# Editing a nanobody against a DUF2384 protein

The target is a DUF2384 domain-containing protein from Desulfuromonas acetexigens.

Target sequence: MDKRNGSRTRTSMPGQATESRDSMLRQVIAGLEELPNDASFTQIKAVLDLAALRTVPDPIRRRALEVFGGEEKTGEWLTTKIAVLGGQTPMDILISTEGEKEVLAILDRIEHGVFS

Starting nanobody, numbered sequentially along the chain: EVQLLESGGGLVQAGDSLRLSCAASGRTFSDYNMGWFRQAPGKEREFVAAISSSDGSTYYADSVKGRFTISRDNAKNTVYLQMNSLKPEDTAIYYCAAATASNMRGFGTPLAYLYWGQGTQVTVSS

Co-folded model of the target and the binder:
């Protein structure tokens, strides 16, 4: 009975969202512990941005880094409200498979912008 | 977080010049590629000009080349748009924007720009 609980192995977004939230909290706590007592808002924001980058799914992280070219700028994008998402952040919607597809589509639209 | 505030808009006659300013605050301005966009009533927001944070290279929409000049002063955290030989079709709300990309990918699309000012109105009468 206990070993045949296949529902646990097929747990969908609620379980994954909880684990992602816990992982991000650990990243934030670890980063904040390295900051000085008088850390600026900018330094604190950088910790949050990097924690977001380290907790998003690997395909998202790799694609976003290709587009933005740096960890700080990529993390900043992930945590900033953008109009195309109705004022949500990319992190806000990365809790579902559909949100992941939408974020990847946005990154492709940005990259296909042509410099002349 | 970067806060952008445009100024210098107004009502002018065709052929006049205006200089728009965009003051940035919050974060180090020098790390961002900067752009100007404009939106006329009933139209989509369109690219006007951009300037690279890395080497200062400038880019212009065809409709403004030779008339408009973008520049930046990193010490003052300010971006400028010098607009010469203004035409009635230049009438629009002008927006300053900051891009997070380390390169100039997507400089002509609003999607590449993360922070936006509230805009300043430029009206050119004939």

All structures and binding outcomes described here are computed predictions, not measurements.

## CDR1 and CDR3 along the target's helices

What happens when the nanobody's CDR3 takes S102N and Y115F together? Ser102 hydrogen-bonds to the backbone of target Phe68 and lies against target Gly69, while Tyr115 rests on target Glu76 and hydrogen-bonds to it. The mutant ranks worse than the parent sequence, here the starting design, and cannot be placed reliably on the target. Phenylalanine lacks tyrosine's hydroxyl, which may cost the bond to Glu76, but either edit could be responsible.

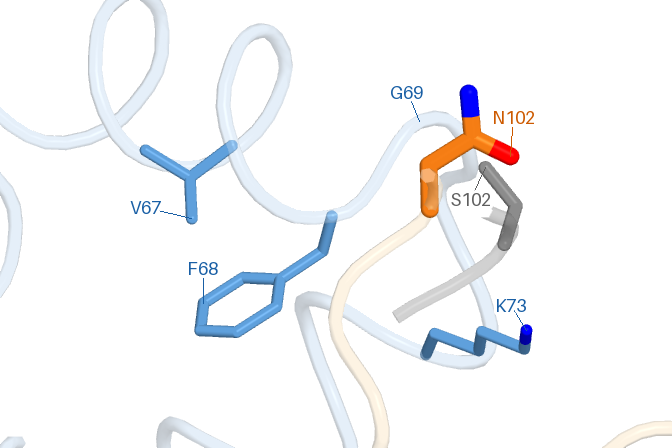
S102N beside target Val67, Phe68, Gly69 and Lys73, with the old side chain in gray, the new one in orange and target residues in blue. Here and below, any dashes link polar atoms that lie close in one sampled model; only those that persist from model to model count as bonds in the text.

How does Y32K in CDR1 fare? The binder's Tyr32 also lies against target Glu76 and hydrogen-bonds to it. The edit is predicted to impair binding, and no dependable bound arrangement emerges. Lysine could in principle pair with glutamate, so the result suggests that an opposite charge does not make up for tyrosine's ring and well-placed hydroxyl.

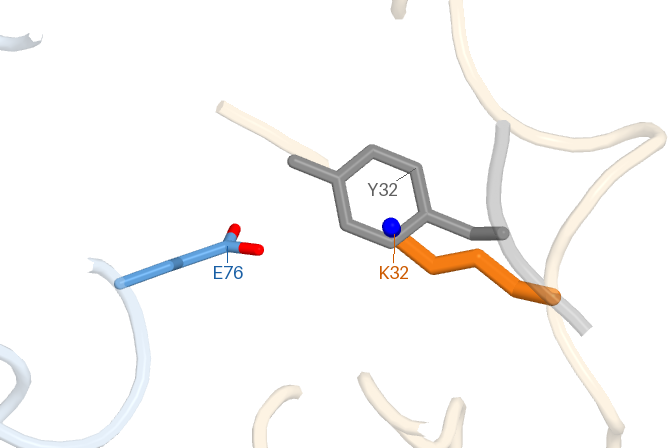
Y32K with target Glu76.

What do G26S and S102H do as a pair? Gly26 in CDR1 has no lasting contact with the target, whereas the binder's Ser102 meets target Phe68 and Gly69. This mutant ranks worse, and its position on the target is uncertain. Histidine may be too bulky so near the target's backbone, though losing a flexible glycine could also matter.

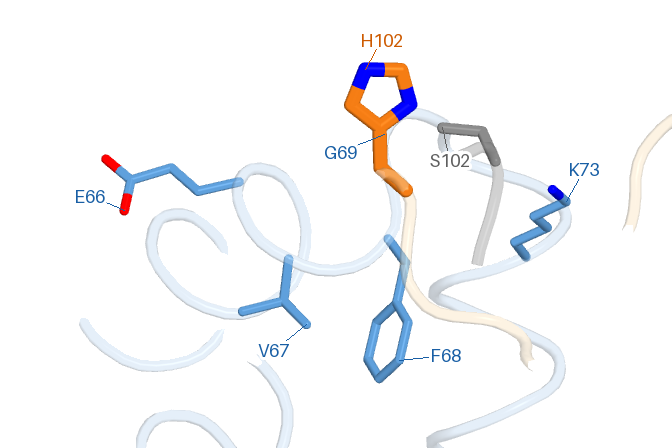
S102H near target Glu66, Val67, Phe68, Gly69 and Lys73.

What is the effect of G106N? Gly106 in CDR3 only grazes target Ile110 and Gly113. The edit is predicted to destabilize the complex. The model is too uncertain to show new contacts, but the loop may need glycine's small size or its freedom to adopt unusual backbone angles.

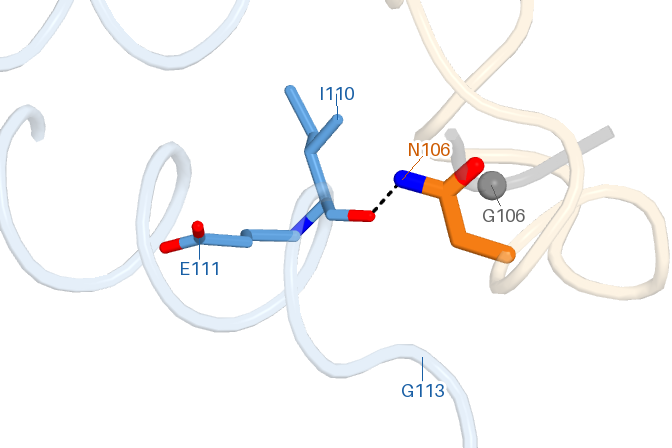
G106N with target Ile110, Glu111 and Gly113.

What if Y115F is combined with N103D? The binder's Asn103 brushes target Val67, and its Tyr115 hydrogen-bonds to target Glu76. The pair ranks worse than the parent sequence and yields no trustworthy placement. Both mutants lacking the Tyr115 hydroxyl thus lose ground, but neither isolates that edit, and the new negative charge could be at fault here.

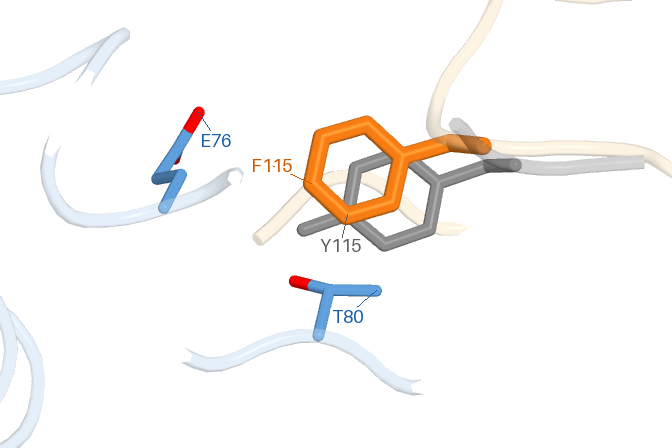
Y115F beside target Glu76 and Thr80.

Does M104L make a difference? Met104 in CDR3 has no consistent partner on the target. The edit is predicted to impair binding, leaving the bound geometry unresolved. The contacts do not explain this, and the starting design remains the parent sequence.

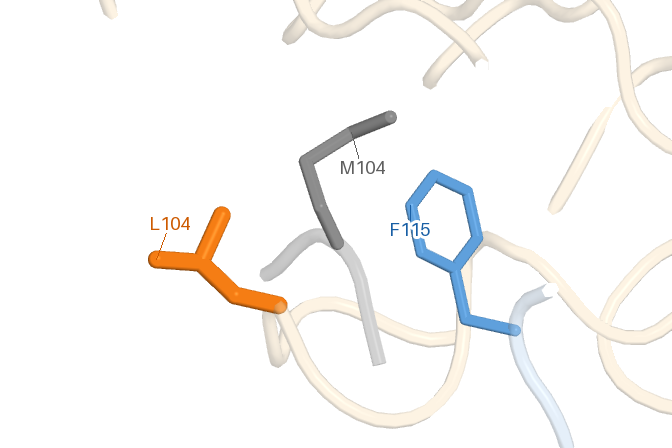
M104L with target Phe115.

## CDR3 across the target, from Phe68 to Val114

How does the complex respond to S102V with T109D? The binder's Ser102 bonds to the backbone of target Phe68, while its Thr109 makes no sustained contact. The mutant ranks better and becomes the parent sequence.

The nanobody shifts on the target. Its Val102 sits against target Phe68 and forms a backbone-to-backbone hydrogen bond with target Val67, and its Asp109 makes a salt bridge with target Arg109. Binder Leu111 also reaches target Leu85, while binder Thr100 eases away from target Glu76. Compact, nonpolar valine may suit Phe68 better than asparagine or histidine does, and the charge pair may help, but the two contributions cannot be separated.

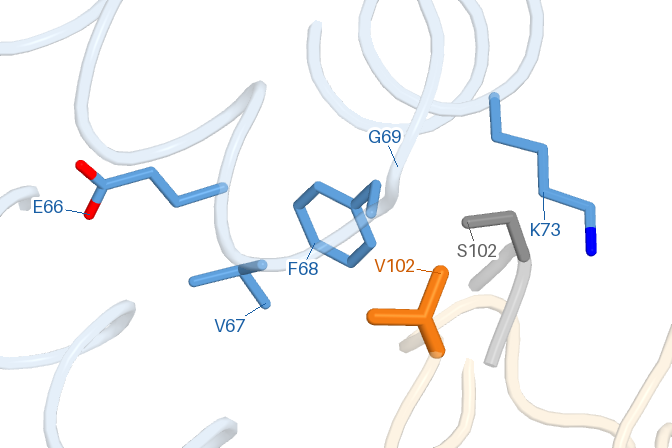
S102V among target Glu66, Val67, Phe68, Gly69 and Lys73.

What does T100L do in this setting? The binder's Thr100 now makes only light contact with target Phe68, Lys73 and Glu76. The edit is predicted to improve binding and is carried forward. Leu100 nestles against those residues and target Trp77, and adds a backbone hydrogen bond to Lys73. Binder Ala101 loses its packing with Phe68, as does binder Leu114 with Glu76. The larger hydrophobic side chain probably fills space beside the aromatic rings that threonine leaves open.

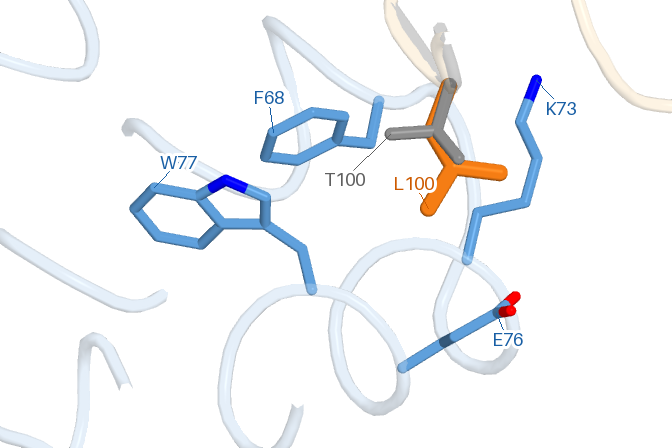
T100L with target Phe68, Lys73, Glu76 and Trp77.

Does moving a side-chain branch, as in L111I, matter? The binder's Leu111 lies on a largely hydrophobic patch formed by target Val84, Leu85, Ile106 and Arg109. This mutant ranks better, so it is the new parent sequence. Ile111 touches the same residues, and the backbone hydrogen bond between binder Leu100 and target Lys73 disappears. The contacts do not account for the gain, though isoleucine's shape may fit the patch more closely.

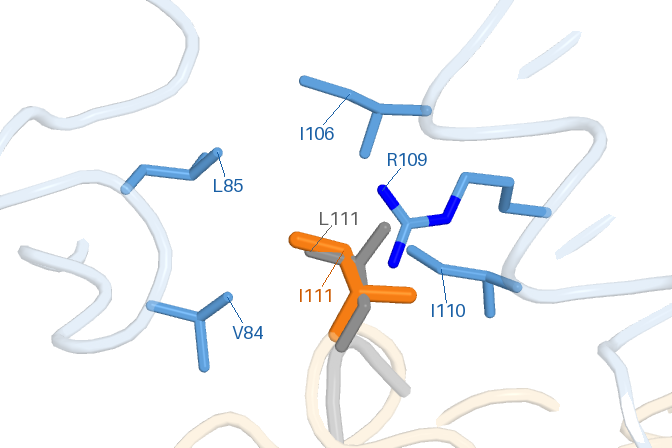
L111I against target Val84, Leu85, Ile106, Arg109 and Ile110.

What comes of pairing G108Y with L114M? The binder's Gly108 skims target Phe115, and its Leu114 lies by target Glu76, Trp77, Thr80 and Ile82. Together the edits are predicted to stabilize the complex, and both are kept.

Binder Tyr108 hydrogen-bonds to the backbone of target Val114, while binder Met114 keeps leucine's partners. Elsewhere, the binder's Gly106 gains a backbone-to-backbone bond with target Ile110, its Asp31 settles against target Lys73, and its framework residue Trp116 meets target Val84. Its Tyr115 loses packing with target Glu76. The tyrosine's bond, methionine's flexibility or both may help seat the loop.

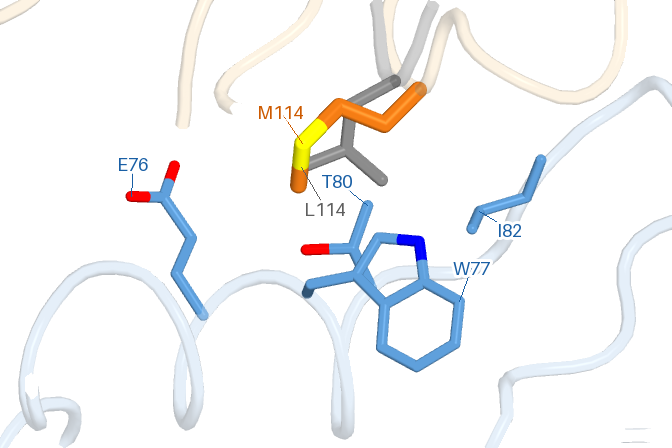
L114M beside target Glu76, Trp77, Thr80 and Ile82.

## CDR1 beside target Lys73

What happens when D31L replaces a charge with a hydrophobic side chain? The binder's Asp31 rests against target Lys73. The mutant ranks far worse than the parent sequence.

Leu31 only brushes target Glu72 and Lys73. Binder Arg27 gains packing and a salt bridge with Glu72, and binder Leu100 recovers its backbone bond to Lys73. However, the binder's Arg105 and Gly106 lose their backbone bonds with target Glu111 and Ile110, and its Trp116 leaves target Val84. Aspartate's negative charge may suit the neighboring lysine and help hold an orientation that supports those CDR3 bonds.

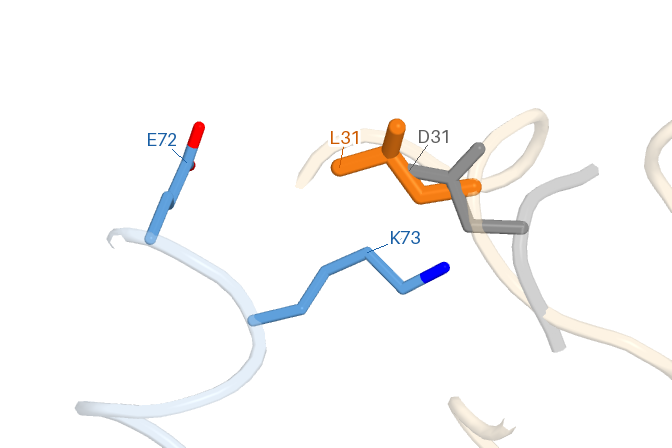
D31L with target Glu72 and Lys73.

## The patch around target Val84

How does an aromatic ring, introduced by I111Y, fare here? The binder's Ile111 contacts target Val84, Leu85, Ile106 and Arg109. The edit is predicted to impair binding. Tyr111 loses Ile106, the backbone bonds from binder Arg105 and Gly106 to the target are lost, and binder Ala112 separates from target Ile110. The ring is probably too bulky to let the loop lie flush.

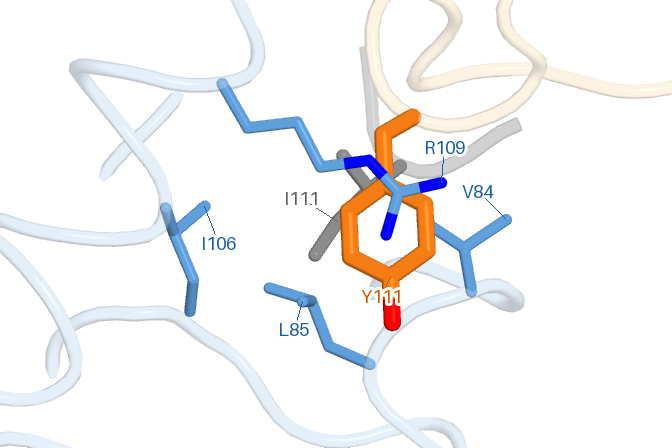
I111Y with target Val84, Leu85, Ile106 and Arg109.

And what of a smaller residue, with I111A? The parent sequence still has Ile111 spanning the same patch. Against it, the mutant ranks worse. Ala111 reaches only target Val84, while binder Met114 loses target Ile82 and binder Trp116 loses Val84. Alanine seems too short to cover the surface, which points to a medium-sized aliphatic side chain as the best fit among those tried.

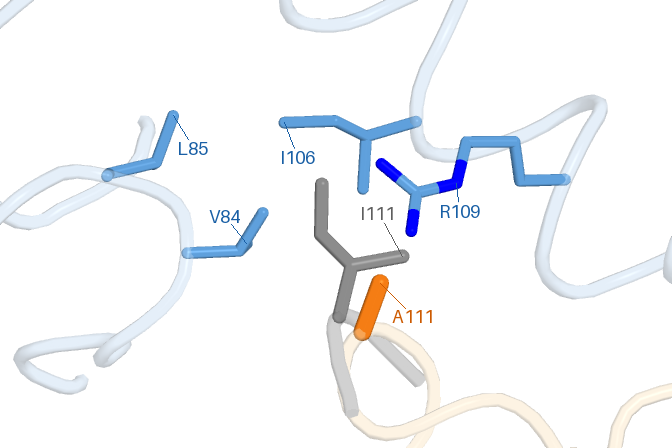
I111A with target Val84, Leu85, Ile106 and Arg109.

## CDR1 near target Thr42

What does R27V change? The binder's Arg27 forms a salt bridge with target Glu76 in the starting design, but in the current parent sequence it merely grazes target Thr42. The mutant ranks about the same and is not adopted. Val27 has no regular contact with the target, suggesting that arginine contributes little by this stage.

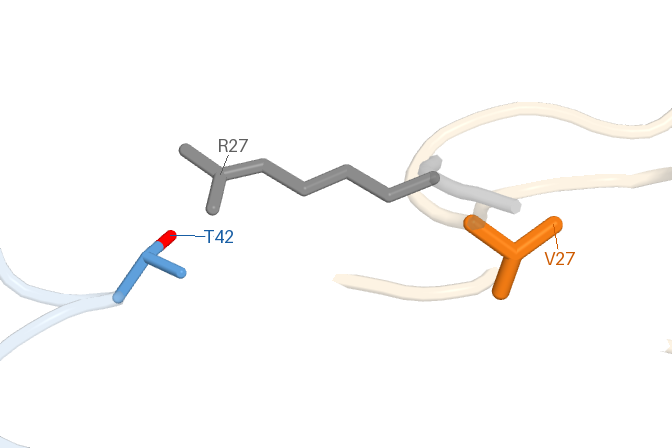
R27V near target Thr42.

What if R27G removes the side chain altogether? The contact at stake is again the light one between binder Arg27 and target Thr42. Predicted binding is essentially unchanged, and the parent sequence stands. Gly27 finds no lasting partner either, so this position appears to tolerate quite different residues.

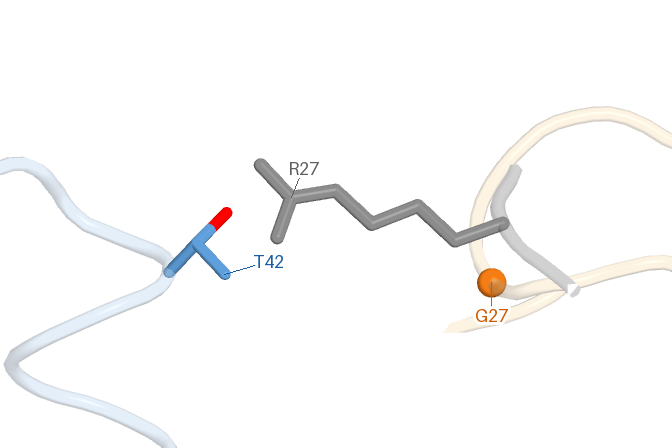
R27G near target Thr42.

## The interface as a whole

The best design carries T100L, S102V, G108Y, T109D, L111I and L114M, all in CDR3. It ranks far better than the starting design, and its interface is predicted with confidence.

Final sequence: EVQLLESGGGLVQAGDSLRLSCAASGRTFSDYNMGWFRQAPGKEREFVAAISSSDGSTYYADSVKGRFTISRDNAKNTVYLQMNSLKPEDTAIYYCAAALAVNMRGFYDPIAYMYWGQGTQVTVSS

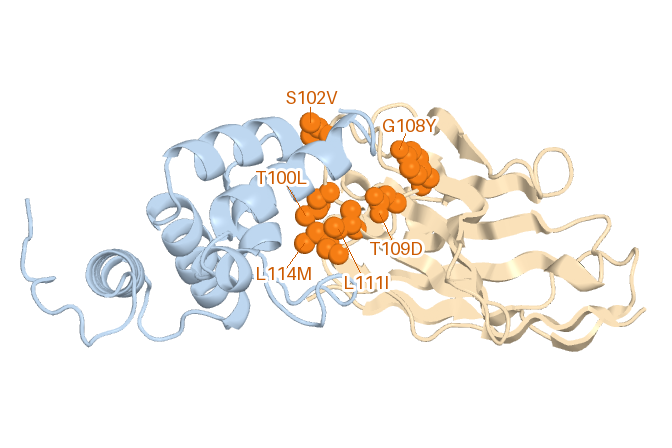
The whole final complex, with the target in pale blue, the binder in pale orange and the side chains that differ from the start as orange spheres.

The predictions favor a CDR3 that lays well-fitted hydrophobic side chains across the target. The clearest evidence, from single edits, is for leucine at binder position 100, beside target Phe68, and isoleucine at 111, on target Val84, Leu85, Ile106 and Arg109. Other preferences are supported only in pairs. Valine at 102, against target Phe68, comes with aspartate at 109, facing target Arg109. Tyrosine at 108, bonded to the backbone of target Val114, comes with methionine at 114, over target Trp77 and Ile82.

The favored design also has polar anchors. The binder's Tyr32 and Tyr115 hydrogen-bond to target Glu76, its Asp31 sits by target Lys73, and the backbone of its Arg105 and Gly106 pairs with that of target Glu111 and Ile110.

Binder position 27 appears permissive. Elsewhere in the binder, the predictions argue against tyrosine or alanine at 111, lysine at 32, leucine at 104, asparagine at 106 and especially leucine at 31. Larger polar residues at 102 and phenylalanine at 115 also look unfavorable, though they appear only alongside other edits.